User: The target is NPY3, a phototropic-responsive NPH3 family protein from Arabidopsis thaliana. Where does this nanobody sit on it?

Target: DWWVEDLAELSIDLFKRVVSTIRRKGGVLPEVIGEALEVYAAKRIPGFMIQNDDNDDEEDVMEQRSLLETLVSMLPSEKQSVSCGFLIKLLKSSVSFECGEEERKELSRRIGEKLEEANVGDLLIRAPEGGETVYDIDIVETLIDEFVTQTEKRDELDCSDDINDSSKANVAKLIDGYLAEISRIETNLSTTKFITIAEKVSTFPRQSHDGVYRAIDMFLKQHPGITKSEKKSSSKLMDCRKLSPEACAHAVQNERLPLRVVVQILFFEQVR

Starting nanobody: QVQLQESGGGLVQPGSSLRLSCAASGFEFDNYDMNWVRQAPGKGPEWVSSISSSGYSTYYATSVKGRFSISRDNPSKTLYLQMNSLRPEDSAVYYCAAQWLYEPSEYQYRGQGTQVTVSS

Modelled complex:
């Protein structure tokens, strides 16, 4: 670890040469190489820990782009060598510094492999320019698509189903939390976008649908102008039979929900 | 059994700092927005601060903004309130409160509170 901090003082060309030599000699775990990359990025990339869209100098952008592309090229292939959070920060920087499409695709693929390790805050990625939304929702959709694609490949290869189901459960919890948070924040979040994201993980295992209910209710509360049809479509995302007693108690008093949904909840509570 | 146990209160002089903690058990802490609410003698409850279930979004009453900082640690199921530059008008019993969904004053669970007294 001590030599990791010393390497962060080097120019990118020297850093690359030293790290490449260390990897060729062996005896250093990929996780240590990943740590070296992370420390280097944190020290050398302006705003790496906090996404920053302000950059007045075209030469600085090009220099940072080249540095970032070099770091991405140096990432060890081993899944555990780098954290999901680090990969997401690299992705955020790659958008800000306009890295090539190949680097961004590779980062998205790597993030997809371990999306279950992300936090909701990691997924709250600021949009590059002041559009209708503060946060980039499409990039999160891409990350979910990568996770789904890779999970389907593992299912086809008959890999460990227990690990796969645990990952799906964690991602479902993550995305439910993300939808609740983004619904709280974004007044311009469309019903179509909310449902599209929710449906990508709708079949994943969950201990309960309380998180889905929370996300739906936050969306309804923060978007009171949606149509009855949109309310109905959003409410179908949850299975009322899978709500905890606590969620049911809240939901039956919830005037934002369609009446049909409230009646269904009351029915299932009666027969329970 | 749901439990919210506040601690860290006390008697302090104006300008001092205190850090309140709230240990939670018996419910899915990660699914709740958490709040600090205070109540001075003879007054109704006053909302102080909120933090979203993920910890990402934080909110403060105008009277405490810039002086108080809310945080949470979901692995340890603990809510915090860092109170700096305390004033006599901050004297109150401070309660942590869990809120299933974002609604002012509609808390599902509430602790017994911890007394904060600021006097010279």
């Amino acid at each position: 670890d001590w030599w990791v901090e010393d390497l962060a003082e080097l120019s990118i060309d020297l850093f690359k040469r030293v790290v490449s030599t260390i990897r060729r000699k062996g005896g250093v775990l990929p996780e240590v190489i990943g740590e070296a990359l992370e420390v280097y990025a944190a020290k050398r990339i302006p705003g790496f820990m906090i996404q920053n869209d302000d950059n007045d100098d075209e030469e600085d952008v090009m220099e940072q782009r080249s540095l970032l592309e070099t770091l991405v090229s140096m990432l060890p292939s081993e899944k555990q060598s780098v954290s999901c959070g680090f990969l997401i920060k690299l992705l955020k920087s790659s958008v800000s510094f306009e890295c090539g499409e190949e680097e961004r695709k590779e980062l998205s693929r790597r993030i997809g492999e371990k999306l279950e390790e992300a936090n909701v805050g990691d997924l709250l990625i600021r949009a590059p320019e002041g559009g209708e939304t503060v946060y980039d929702i499409d990039i999160v959709e891409t990350l979910i698509d990568e996770f789904v694609t890779q999970t389907e490949k593992r299912d086809e290869l008959d890999c460990s189903d227990d690990i796969n189901d645990s990952s799906k459960a964690n991602v479902a919890k993550l995305i439910d939390g993300y939808l609740a948070e983004i619904s709280r924040i974004e007044t311009n979040l469309s019903t179509t976008k909310f449902i599209t994201i929710a449906e990508k993980v709708s079949t994943f295992p969950r201990q309960s649908h309380d998180g889905v209910y929370r996300a739906i209710d936050m969306f309804l509360k923060q978007h009171p102008g949606i149509t009855k049809s949109e309310k109905k479509s959003s409410s179908k995302l949850m299975d009322c039979r899978k709500l905890s007693p606590e969620a049911c108690a809240h939901a039956v008093q919830n005037e934002r929900l369609p009446l049909r949904v409230v009646v269904q909840i009351l029915f299932f509570e009666q027969v329970r | 059994q749901v439990q919210l146990q506040e601690s860290g209160g006390g008697l302090v002089q104006p300008g001092s700092s205190l850090r309140l903690s709230c240990a939670a058990s018996g419910f899915e802490f990660d699914n709740y927005d958490m709040n600090w609410v205070r109540q001075a003698p003879g007054k109704g409850p006053e909302w102080v601060s909120s933090i979203s279930s993920s910890g990402y979004s934080t909110y403060y009453a105008t009277s405490v903004k810039g002086r108080f900082s809310i945080s949470r640690d979901n692995p340890s199921k603990t809510l915090y309130l860092q109170m700096n530059s305390l004033r006599p008008e901050d004297s109150a019993v401070y309660y942590c409160a869990a809120q299933w969904l974002y609604e002012p004053s509609e808390y599902q669970y509430r602790g017994q509170g911890t007394q904060v007294t600021v006097s010279s």

Expert: It covers a mostly helical site that includes target Glu181, Arg184, Tyr213, Arg214 and His250, plus loop residues such as Leu124 and Tyr135. All structures and binding changes here are computed predictions, not measurements. Numbering is sequential along each chain, not an antibody scheme.

User: What does D30W+D33W do to the starting nanobody?

Expert: It is expected to reduce affinity sharply. In CDR1, Asp30 originally forms a salt bridge with target Lys173, and Asp33 pairs with target Arg184 and Arg214. The variant cannot be placed reliably. Bulky, neutral rings probably suit these positive residues poorly, though neither replacement is tested alone.

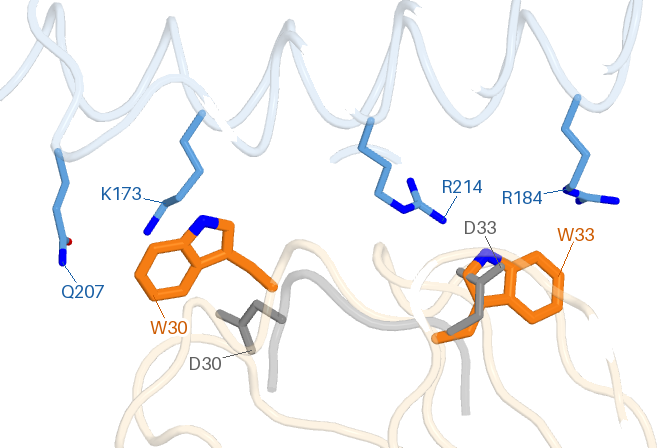
D30W+D33W near target Lys173, Arg184 and Arg214, with old side chains gray, new ones orange and target residues blue. In every panel, a dashed line is a polar contact in that particular model; a bond that most other predictions lack is treated as absent in the text.

User: And E28T+Y56W?

Expert: The predicted effect is positive, and this becomes the parent sequence, the baseline for the next trial. In CDR2, Trp56 keeps tyrosine's contacts with target Gly121, Leu124, Tyr135 and Glu181 but loses Ile185. Binder Tyr32 and Trp100 also reach target Glu246. Position 28 has no lasting contact, so the broader ring is a plausible but unproven cause.

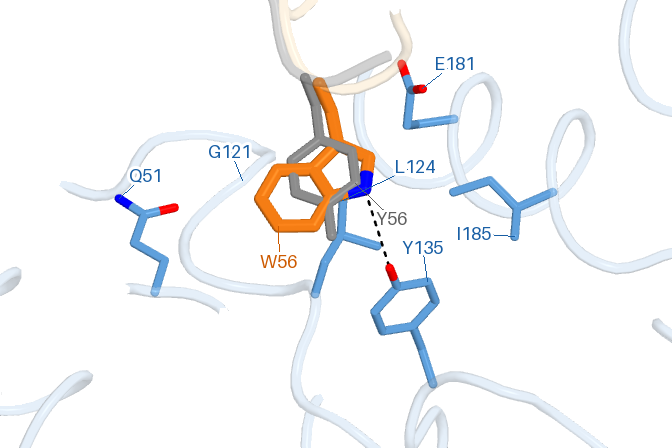
Y56W beside target Gly121, Leu124, Tyr135, Glu181 and Ile185.

User: What about V37F+W47F?

Expert: It scores level with the parent sequence, which stays. Neither framework position engages the target before or after.

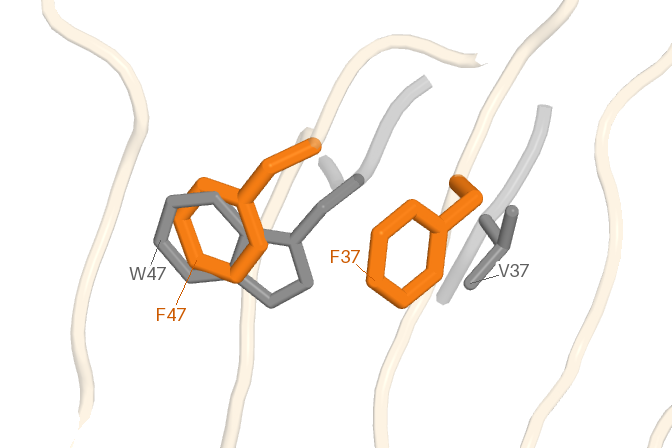
The V37F+W47F replacements, with no target residue close enough to draw.

User: How does W56Y+T62D+W100F+L101G fare?

Expert: Predicted binding is about unchanged, so it is set aside. Tyr56 regains target Ile185, while Asp62 makes no steady contact. In CDR3, Phe100 keeps most of tryptophan's partners, Gly101 gives up target Asp217 and Met218, and Tyr102 gains target Arg214. Gains and losses may cancel.

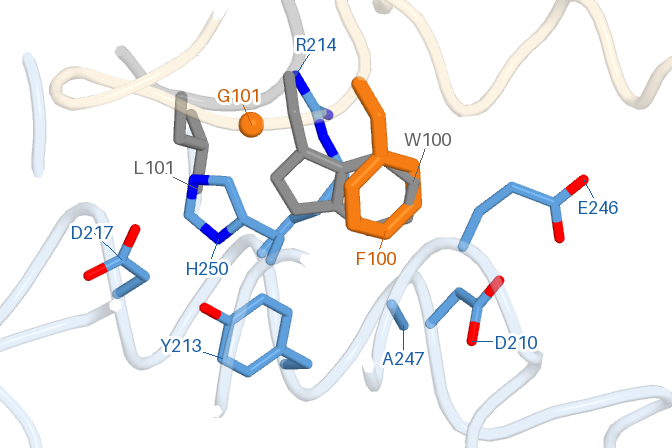
W100F+L101G near target Tyr213, Arg214, Asp217 and His250.

User: What happens with W100A?

Expert: It is predicted to weaken binding greatly and is dropped. Alanine preserves the backbone hydrogen bond to target Arg214 but loses the ring's packing against Asp210, Tyr213, Glu246, Ala247 and His250. Binder Leu101 picks up some of that surface, apparently too little to make up for a missing aromatic side chain.

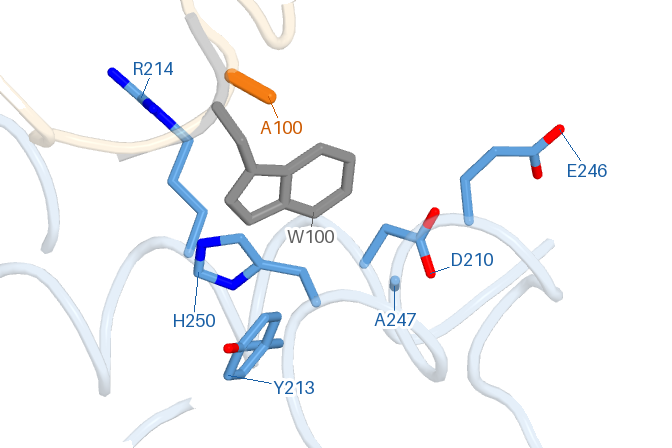
W100A among target Asp210, Tyr213, Arg214, Ala247 and His250.

User: And S53G+Q108D?

Expert: This is expected to help slightly and is carried forward. Gly53 only grazes target Arg184 and Arg214, losing serine's hydrogen bond to the latter, and Asp108 loses glutamine's faint touch on target His250. Binder Trp100 sheds some packing but gains a hydrogen bond to target Asp217. These mixed changes do not clearly explain the gain.

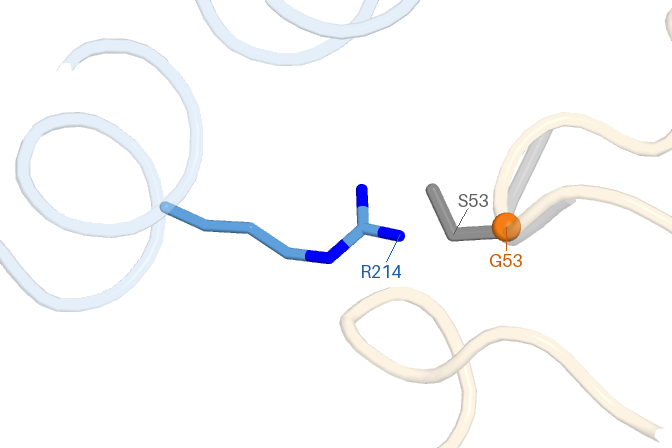
S53G beside target Arg214.

User: What does N35S+W100F do?

Expert: The predicted effect is neutral, so the parent sequence stands. Phenylalanine lacks tryptophan's ring NH and loses the hydrogen bond to target Asp217, but adds packing against Asp210 and Ala247, perhaps an even trade. Position 35 in CDR1 stays out of contact.

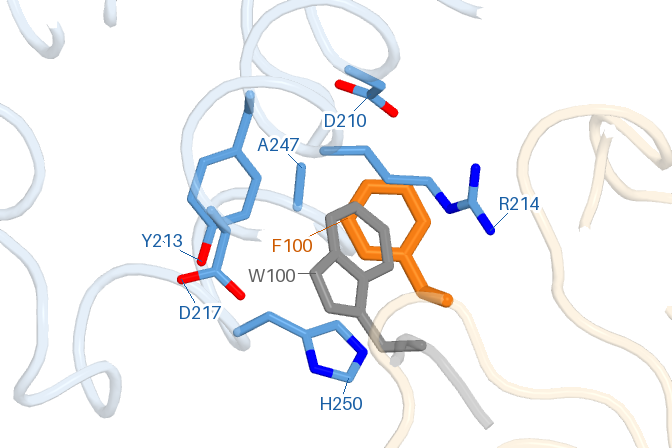
W100F near target Asp210, Tyr213, Asp217 and Ala247.

User: How about S52Y?

Expert: It scores far below the parent sequence and is discarded. In CDR2, Ser52 hydrogen-bonds to target Glu181. Tyrosine lies against that residue and bonds to Arg184 instead, while binder Trp56 loses target Leu124 and Tyr135. The added bulk probably displaces the loop, outweighing new hydrogen bonds from CDR1.

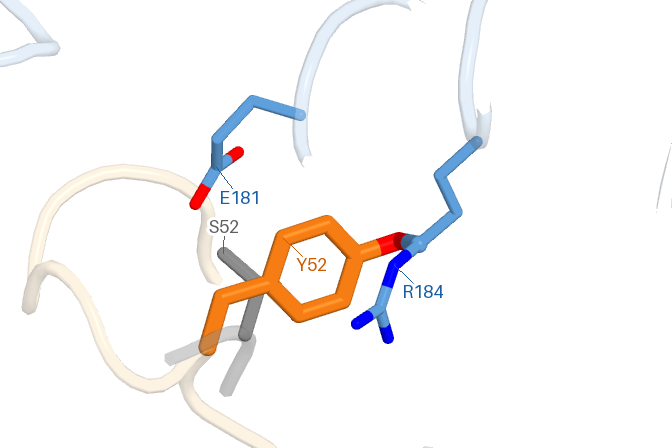
S52Y beside target Glu181 and Arg184.

User: What about W100F alone?

Expert: Expected affinity holds steady, and the replacement is not kept. Phe100 again exchanges the bond to target Asp217 for packing against Asp210 and Ala247. Either aromatic ring seems able to cover target Tyr213 and His250.

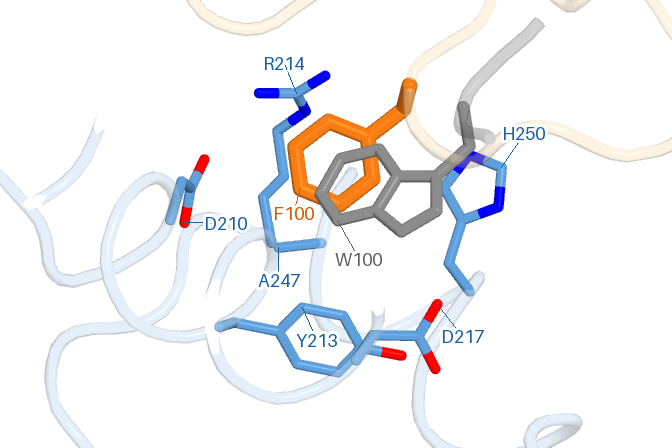
W100F among target Tyr213, Arg214, Asp217 and His250.

User: And L11F+W100F?

Expert: The pair is expected to enhance affinity, and both enter the parent sequence. Phe100 has the same partners as in the previous trial, and framework position 11 has no steady target contact with either side chain. The comparison points to L11F, at least alongside Phe100, but the contacts do not reveal why.

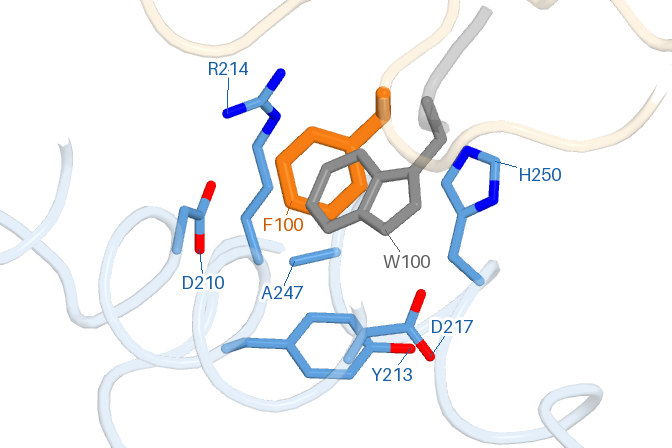
W100F beside target Asp210, Tyr213, Ala247 and His250.

User: What comes of S16G+N35G+K77N?

Expert: It makes little predicted difference and is left out. None of these positions engages the target, although binder Tyr32 and Tyr109 gain hydrogen bonds to target Glu246.

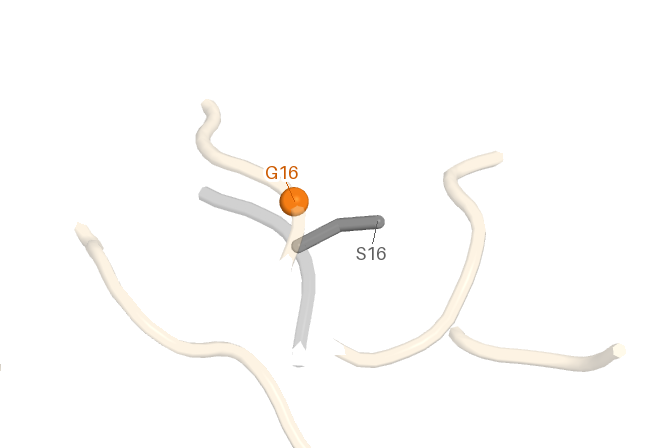
S16G, with no target residue near enough to show.

User: What does N35S do by itself?

Expert: It is expected to hurt, so the parent sequence stays. Neither asparagine nor serine holds a target contact here, and binder Trp56 merely adds packing against target Gln51, leaving the decline unexplained.

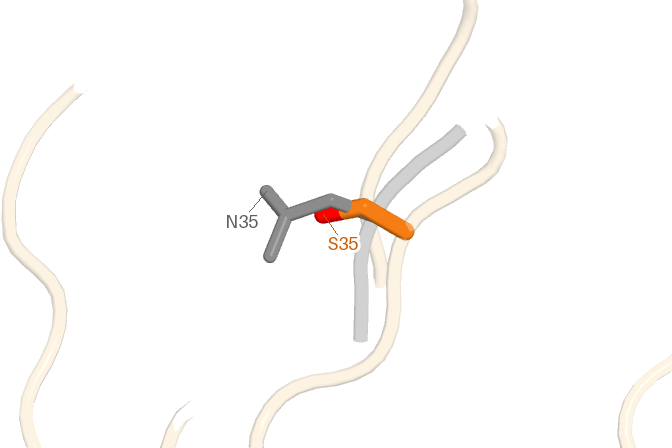
N35S, with no target residue within drawing range.

User: How does W56K+L101Y compare?

Expert: The predicted effect is strongly negative, and it is rejected. In the parent sequence, Trp56 rests against target Leu124 and Tyr135, and Leu101 against target Tyr213, Arg214, Asp217 and His250. The variant has no dependable modelled placement. Lysine may forfeit aromatic packing, or tyrosine may crowd CDR3, but this trial cannot separate the two.

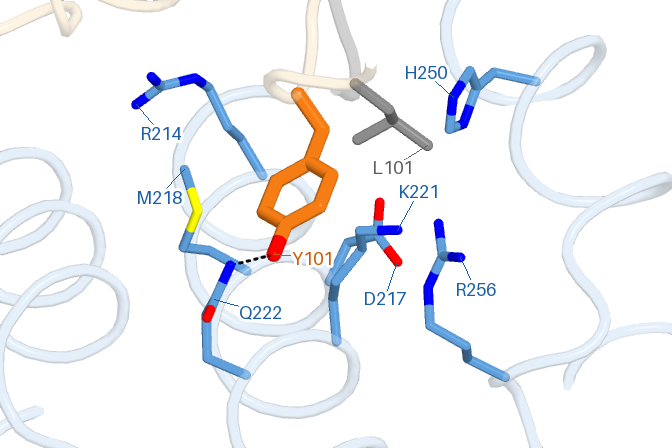
L101Y near target Arg214, Asp217, Met218 and His250.

User: And N35S+L101G?

Expert: This is predicted to strengthen binding slightly, and both are kept. Ser35 still makes no steady contact. Gly101 loses leucine's packing and only brushes target His250, but binder Tyr102 now lies against target Arg214 and Asp217 and hydrogen-bonds to the Arg214 backbone. Glycine may let the neighbouring ring settle. Since N35S alone is expected to hurt, L101G appears helpful in this setting.

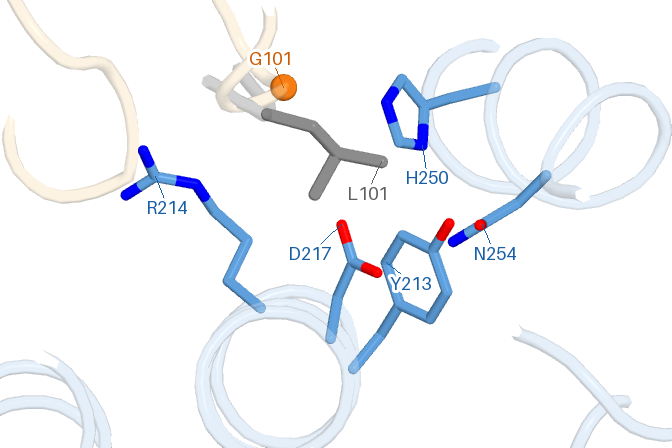
L101G beside target Tyr213, Arg214, Asp217 and His250.

User: What about Y102D?

Expert: It is expected to reduce affinity greatly and is not adopted. Aspartate forms salt bridges with target Arg184 and Lys221 but loses tyrosine's contacts with Arg214 and Asp217. Binder Glu103 also loses its salt bridge to target Arg256. Matching nearby charges apparently cannot replace the ring's packing and hydrogen bond.

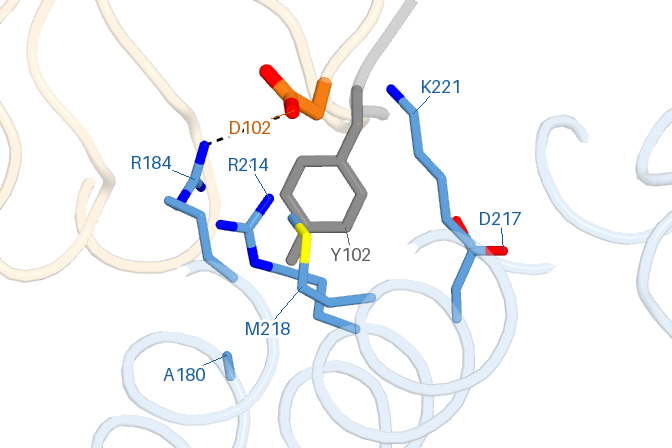
Y102D among target Arg184, Arg214, Asp217 and Lys221.

User: Which design comes out best overall?

Expert: The one carrying L11F+E28T+N35S+S53G+Y56W+W100F+L101G+Q108D. It scores far above the start, with a confidently predicted interface.

Final nanobody: QVQLQESGGGFVQPGSSLRLSCAASGFTFDNYDMSWVRQAPGKGPEWVSSISGSGWSTYYATSVKGRFSISRDNPSKTLYLQMNSLRPEDSAVYYCAAQFGYEPSEYDYRGQGTQVTVSS

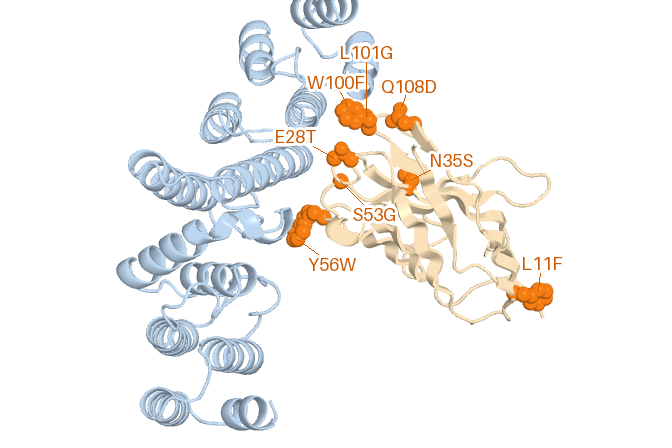
The final complex, with the target pale blue, the binder pale orange and side chains that differ from the start as orange spheres.

User: What does this target want from a binder?

Expert: The predictions favor aromatic packing supported by polar contacts. That means tryptophan at binder position 56 against target Leu124 and Tyr135, phenylalanine or tryptophan at 100 against target Tyr213 and His250, and tyrosine at 102 along target Arg214 and Asp217, perhaps aided by glycine at 101.

The favored design also keeps acidic Asp30, Asp33 and Glu103 facing target Lys173, the Arg184 and Arg214 pair, and Arg256, respectively. Its small Ser52, Ser54 and Ser57 hydrogen-bond to target Glu181.

The predictions argue against removing the rings at 100 or 102, adding bulk at 52, making N35S alone, or using the combinations D30W+D33W and W56K+L101Y.